The target is a DUF4259 domain-containing protein from Corynebacterium.

Target sequence: MSAWDEEIFSVEANVDFLDELDSLEEDEVEQAVIDAALLTANQNPASVSEDELLNGRAAATIVAIWAGAPFSAGEVADTYPFIRNRPATVSDEAVEAATAVLEGVGEDEAGASLDQFLEALA

Starting nanobody, numbered sequentially along the chain: QVQLVESGGGLVQAGGSLRLSCTASGRTDGILFIAWFRQAPGKERDRVSAININFGLPWYHDSVKGRFTISRDNAKNTVYLQMNSLKPEDTAVYYCAALEPDSDSYYGLEEYWGQGTQVTVSS

A model of the two together, with the target as the first chain:
Amino acid sequence: MSAWDEEIFSVEANVDFLDELDSLEEDEVEQAVIDAALLTANQNPASVSEDELLNGRAAATIVAIWAGAPFSAGEVADTYPFIRNRPATVSDEAVEAATAVLEGVGEDEAGASLDQFLEALA
Amino acid sequence: QVQLVESGGGLVQAGGSLRLSCTASGRTDGILFIAWFRQAPGKERDRVSAININFGLPWYHDSVKGRFTISRDNAKNTVYLQMNSLKPEDTAVYYCAALEPDSDSYYGLEEYWGQGTQVTVSS
Repeated sequence: MSAWDEEIFSVEANVDFLDELDSLEEDEVEQAVIDAALLTANQNPASVSEDELLNGRAAATIVAIWAGAPFSAGEVADTYPFIRNRPATVSDEAVEAATAVLEGVGEDEAGASLDQFLEALA
Repeated sequence: QVQLVESGGGLVQAGGSLRLSCTASGRTDGILFIAWFRQAPGKERDRVSAININFGLPWYHDSVKGRFTISRDNAKNTVYLQMNSLKPEDTAVYYCAALEPDSDSYYGLEEYWGQGTQVTVSS
């Protein structure tokens, strides 16, 4: 059984997303992750794309990891060091956007390990 | 106030291409994303693409992925939508929207809309 972070980071749309984030300067990646979570947190269900939803879920998961969530996706974090490189502060805006995104994940889409990411955001 | 002006719409045959432009003016320093929406007759307005203005990161609806490309020229405050391999199903009014932080919400975004430009794809 794959942990939530292992599953969400392995989706092809998110491999592409993580590659794009990795092309940014280190200090730009933090804000780009937060912006992706904001976009998804504000989605209109009639206009949401699957890639946008998946990218936002990955971004929200990264914010949770920065907020202290234990995570299982060690190989992904080795490939994309920004996932481990916690910023000095995680804003209330980022935490609330990430919470909204992860709370939108349905029970049939989430494994048991999603809760630990939500707990880190609380 | 931010003001958005779309241009580049028109009539094109299936398989053809068009390039839409969205130029922002006024107060533009708060924009996080420019998005393109489209609305076909009798349908809801759907987001087809978005770009993070500061970092150039794009998103595409599945129905246009691989055919449409969004890009930015921040020196001109302009976002482009290059539409290739057009199909009759792409016929719609295309709108650009600026997405900015909502001052009354911890994570909300407000949308500011252009007037729209018609794209018609004939078979």

Structures and outcomes alike are computed, with each mutation's effect inferred from a model of the complex rather than measured.

What happens when the nanobody takes L57I in CDR2 together with Y106P in CDR3? The pair is predicted to strengthen binding. L57 lies against the target's E20, whereas I57 reaches the target's F17, a plausible nonpolar partner for isoleucine. P106 keeps the tyrosine's contact with target E96. We cannot divide the credit between the mutations, and both go into the new parent.

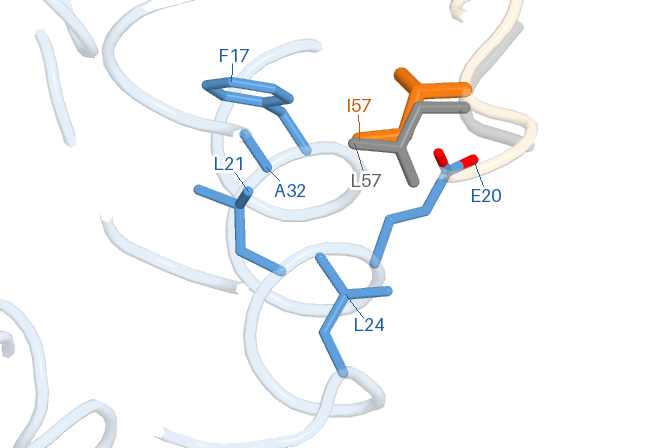
L57I near target F17 and E20, with the old side chain gray, the new one orange and target residues blue. Each close-up shows one of several predicted models, with close polar atoms joined by dashes; the text counts only contacts that most of the models share.

Does the same swap suit CDR3, as L109I? Predicted affinity is far lower. L109 rests against N42 in a target loop and makes a backbone hydrogen bond to it; I109 sits against target L38 and L39 instead. Despite new contacts elsewhere, the binder's W59 loses target L39 and its hydrogen bond to target N55. Side-chain shape seems to matter here, and the parent stays.

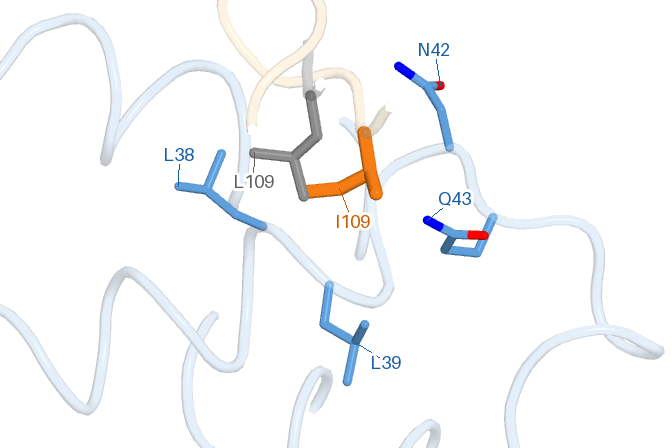
L109I beside target L38, L39 and N42.

What if two phenylalanines become aliphatic, through F33L in CDR1 and F55M in CDR2? This design underperforms in silico by a wide margin. F33 covers target D35 and L39, but leucine keeps only L39. F55 nestles among target L24, E28, Q31 and A32, while methionine keeps A32 and moves toward F17, E20 and L21. The binder shifts, and its N52 loses a hydrogen bond to target D35. Either ring, or both, may help hold it in place.

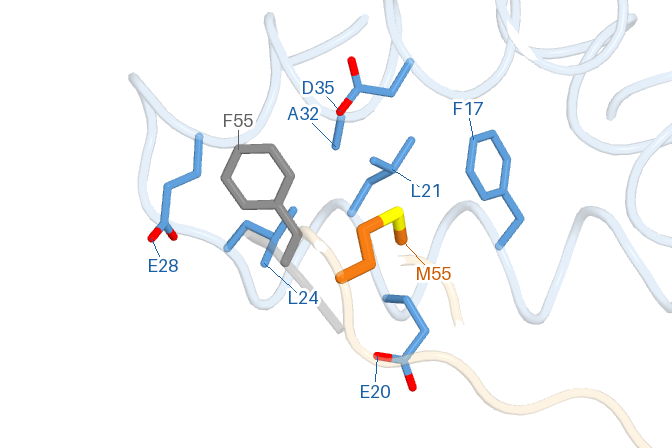
F55M with target F17, E20, L21, L24, E28 and A32.

How does the CDR3 loop take L109P? The mutation is predicted to weaken binding greatly. Leucine's hold on target N42 disappears, and proline finds no lasting partner. The binder settles differently, with its W59 again parted from target L39 and N55. Proline restricts the backbone and has no amide hydrogen to donate, either of which could disturb this loop.

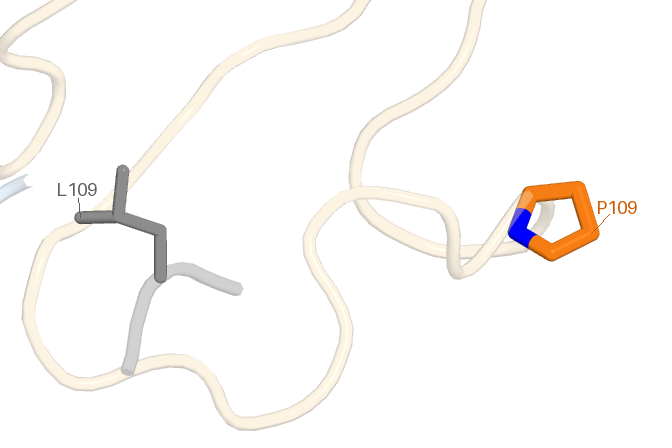
L109P, with the old binder overlaid on the new pose and no target residue near enough to draw.

What do L32T in CDR1 and P101Y in CDR3 do together? They lower predicted affinity. L32 only grazes target D35 and L38, and P101 has no stable contact. T32 now presses on D35, while Y101 reaches target L38 and E93. However, the binder's Y107 loses its backbone hydrogen bond to target N42, and I57 leaves target F17. New contacts need not add up to a gain, and neither mutation is kept.

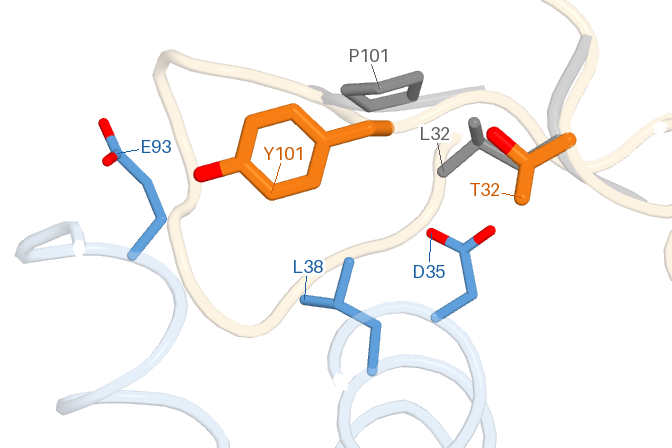
P101Y and L32T with target D35, L38 and E93.

On so acidic a target, what does a positive charge from F55R in CDR2 do? Predicted binding is much weaker. Where the ring meets target L24, E28, Q31 and A32, arginine merely brushes Q31 and forms no salt bridge. The binder moves, losing hydrogen bonds from its W59 to target N55 and from its Y60 backbone to target S49. This patch appears to favor a nonpolar surface despite the acids around it.

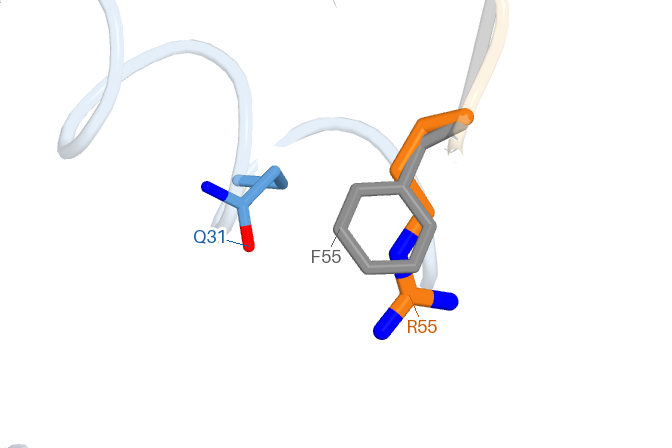
F55R near target Q31, with the old binder overlaid on the new pose.

Is there room for an aromatic ring in CDR3, with L109Y? The variant falls far below the parent in silico. Tyrosine still touches target N42 and adds target S47, but leucine's backbone hydrogen bond is gone, as are the binder's W59 and Y60 bonds to target N55 and S49. Each replacement for L109 so far breaks the W59 bond, suggesting that this residue influences how the wider interface sits.

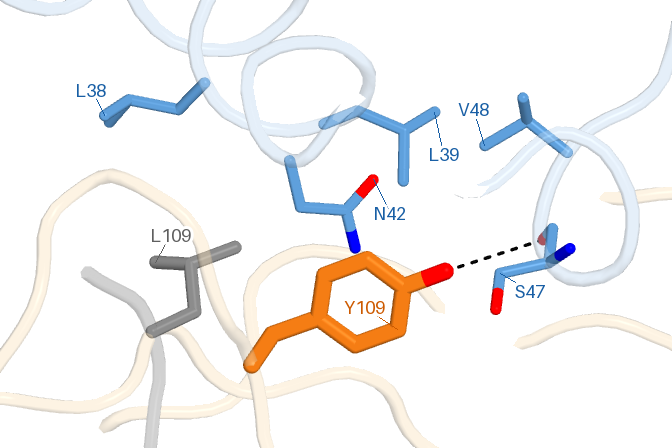
L109Y with target L39, N42 and S47.

What if the CDR2 ring is simply removed, by F55A? Predicted affinity drops sharply. Alanine retains target L24 but loses E28, Q31 and A32. Over in CDR3, the binder's Y107 and L109 also give up their backbone hydrogen bonds to target N42. A methyl group is nonpolar, but probably too small to cover this patch.

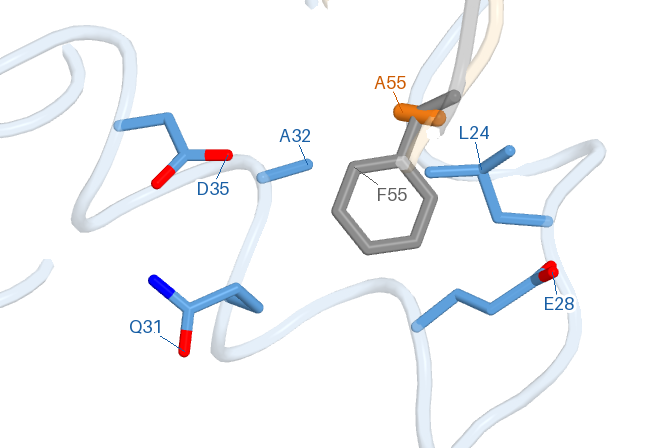
F55A among target L24, E28, Q31 and A32.

And if a CDR3 ring is removed, by Y107G? This is predicted to strengthen binding. Tyrosine lies across target A41, E96, A97 and A100; glycine gives up all of that and keeps the backbone hydrogen bond to target N42. The binder's P106 also leaves target E96, and I57 moves from target F17 to E20. The contacts do not explain the gain, though glycine may let the loop relax. Y107G joins the parent.

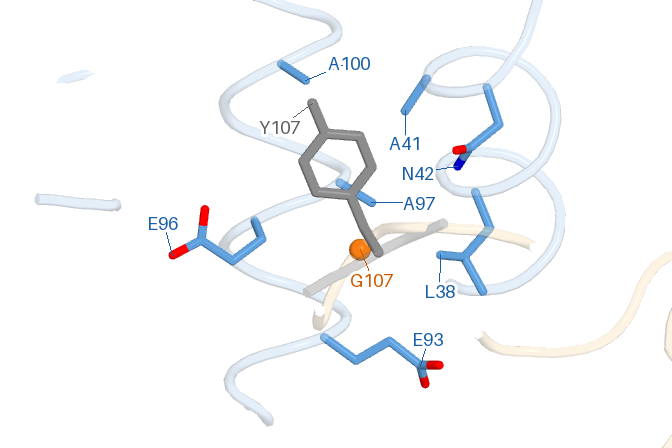
Y107G with target A41, N42, E96, A97 and A100.

What comes of I31T in CDR1 with G108L in CDR3? Predicted affinity is essentially unchanged. Neither isoleucine nor threonine at binder position 31 holds on to the target. G108 skims target L38 and N42, and the much larger leucine only skims N42. Both positions seem peripheral, and the parent stays as it is.

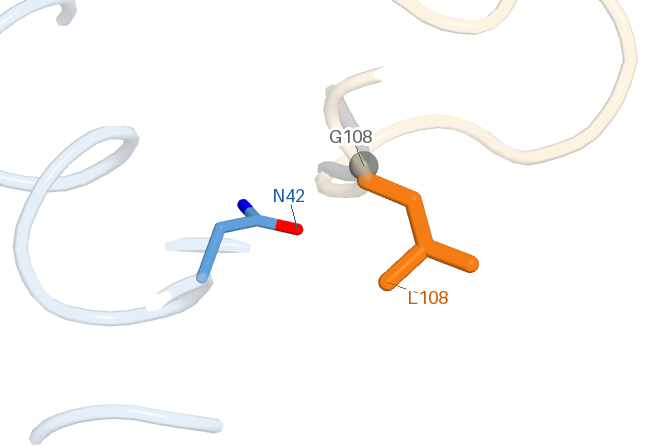
G108L near target N42.

Does P58A matter, in the CDR2 stretch between the binder's I57 and W59? It outperforms the parent in silico. Neither proline nor alanine makes a lasting target contact, so the effect is presumably indirect. The binder's framework R47 gains a hydrogen bond to the backbone of target L39, while W59 leaves target A36. Releasing proline's constraint may allow a better fit, and P58A is carried forward.

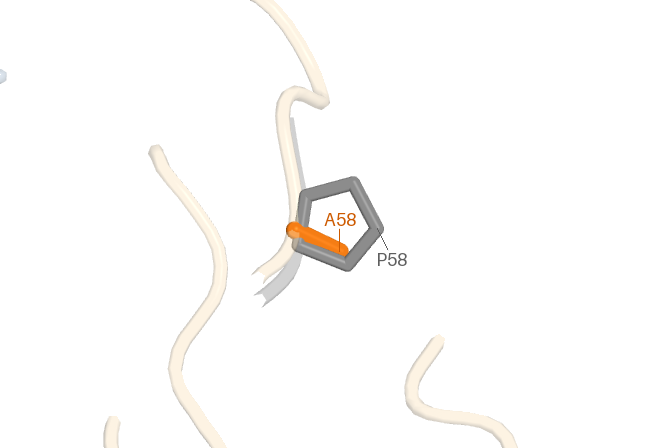
P58A, with no target residue near enough to draw.

Can another ring stand in for phenylalanine, as in F55H? Predicted affinity is lower. Histidine keeps target L24 and A32 but loses E28 and Q31. Its ring is smaller and more polar, which fits the picture from arginine and alanine: this site seems to need both bulk and a nonpolar face. F55 remains.

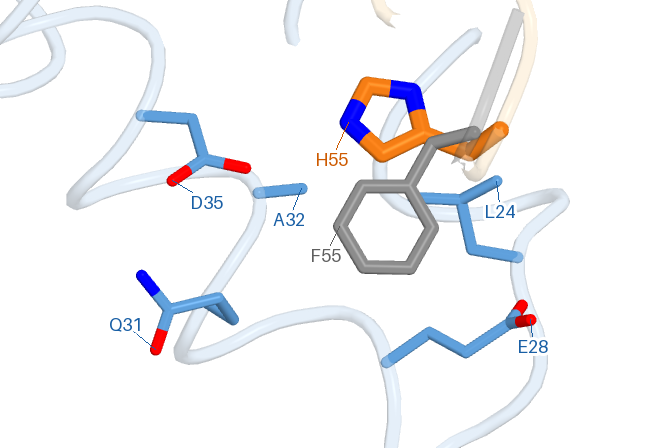
F55H among target L24, E28, Q31 and A32.

What does a larger side chain do in CDR1, with L32F? It is predicted to weaken binding. Leucine's glancing contact with target D35 and L38 becomes full packing against both. The contacts alone do not account for the loss, although a ring crowding an aspartate could hinder its solvation. The parent keeps leucine.

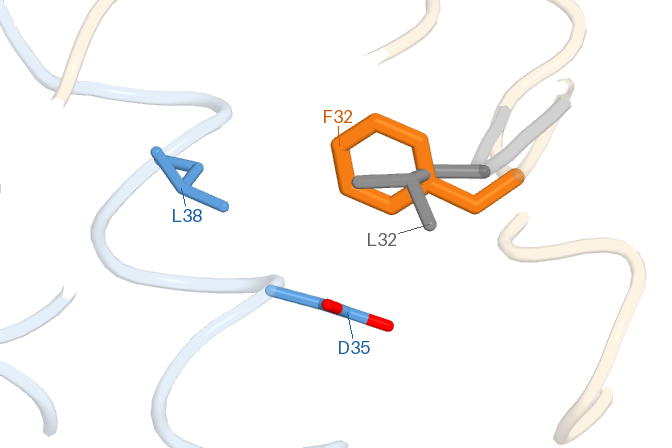
L32F beside target D35 and L38.

What about removing a negative charge from CDR3, through D104G? The prediction hardly moves. Neither aspartate nor glycine engages the target steadily, so this charge is probably too far from the target's acids to matter much. The mutation is not adopted.

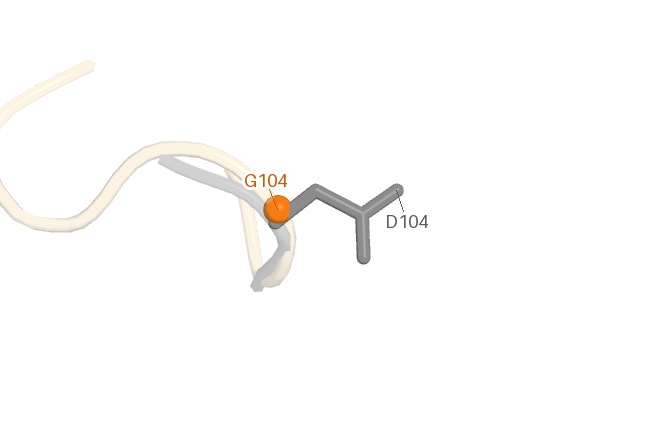
D104G, with no target residue near enough to draw.

How do L32D in CDR1 and N52S in CDR2 fare? Together they underperform in silico. Where leucine barely reaches target D35, D32 puts a like charge against it. Meanwhile N52's hydrogen bond to that same aspartate gives way to a faint touch from the shorter serine. Repulsion and the missing bond are both plausible causes, and this round cannot separate them.

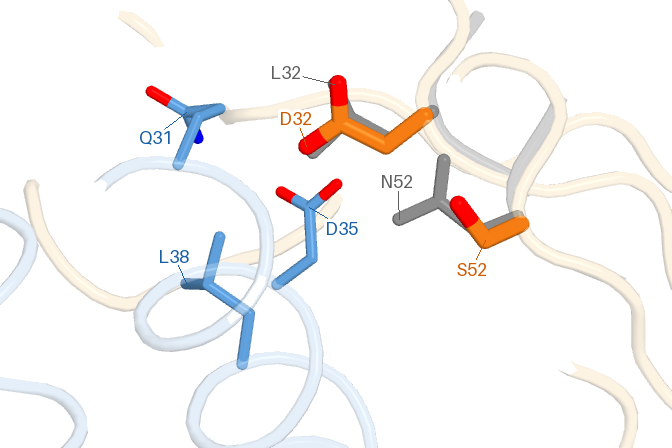
L32D and N52S around target D35, with Q31 and L38 nearby.

What follows from A50F in CDR2 combined with L109M in CDR3? Predicted binding is weaker. Alanine and phenylalanine both contact target L39. L109, which in the current parent rests on target L38, becomes a methionine touching both L38 and N42. The binder's R47 loses its packing and hydrogen bond with L39 and meets target V48 instead. The bulky F50 may displace it, though methionine could share the blame.

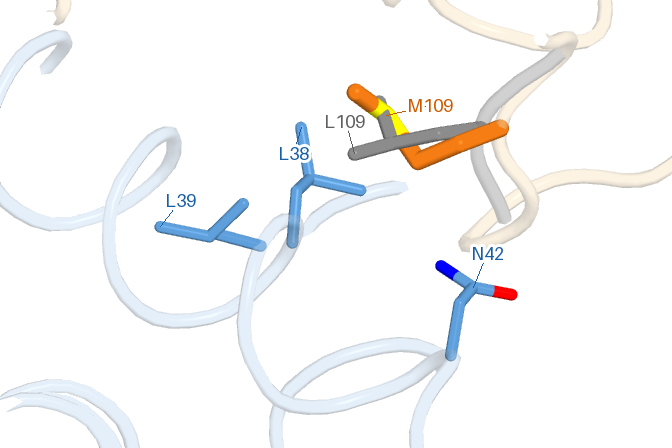
L109M with target L38, L39 and N42.

What happens with a positive charge in CDR1, L32K, alongside G108T in CDR3? Predicted affinity stays about level. Lysine turns leucine's light touch into packing on target D35 and L38, plus a salt bridge to D35. Threonine, like glycine, only grazes target L38 and N42. An exposed salt bridge may barely repay the cost of shedding water, though the paired mutation leaves that uncertain. The parent is retained.

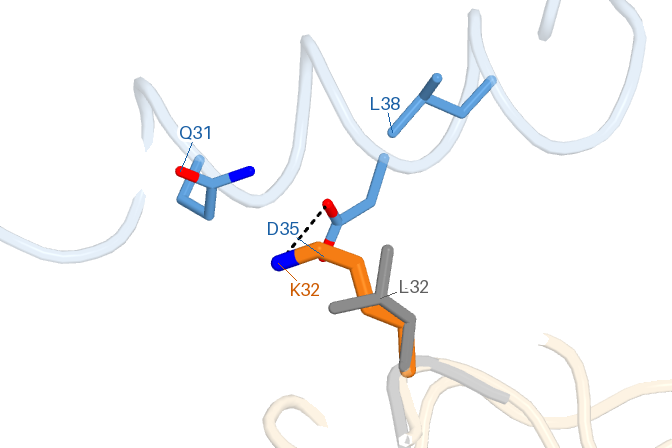
L32K with target Q31, D35 and L38.

The best design overall carries L57I, P58A, Y106P and Y107G. Its interface is modelled with confidence, and it far outperforms the starting nanobody in silico.

Final sequence: QVQLVESGGGLVQAGGSLRLSCTASGRTDGILFIAWFRQAPGKERDRVSAININFGIAWYHDSVKGRFTISRDNAKNTVYLQMNSLKPEDTAVYYCAALEPDSDSPGGLEEYWGQGTQVTVSS

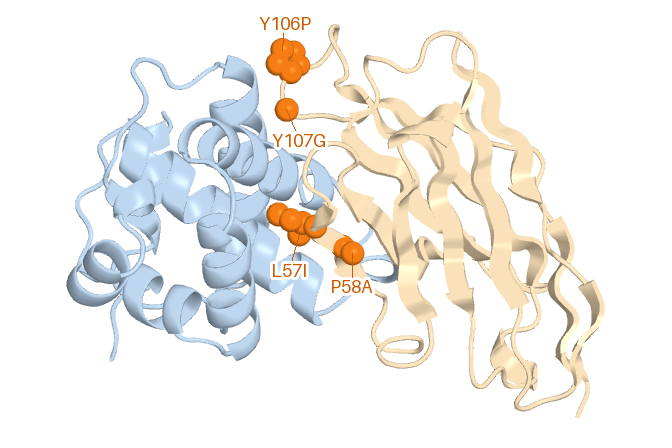
The final complex, with the target pale blue, the binder pale orange and the side chains that differ from the start as orange spheres.

So what does this target want from a binder? The predictions favor a large nonpolar ring at binder position 55, covering target L24, E28, Q31 and A32. They favor surrounding target L39 with the binder's F33, R47, W59 and a small A50, with leucine at 109 beside target L38 and isoleucine at 57 against target E20.

Polar contacts complete the modelled interface. The binder's N52 hydrogen-bonds to target D35, W59 to target N55, and the Y60 backbone to target S49. Framework R47 and K65 form salt bridges with target E52 and D51, although most of these pairings are never tested individually.

The predictions also favor alanine over proline at binder position 58 and glycine over tyrosine at 107, where the fit of the loop may matter more than side-chain contact. They argue against smaller, polar or charged replacements for F55, against exchanging L109, and against a ring at 32. More tentatively, they disfavor an acid beside target D35 and bulk at binder position 50. Extra contacts or a new salt bridge do not by themselves raise predicted affinity.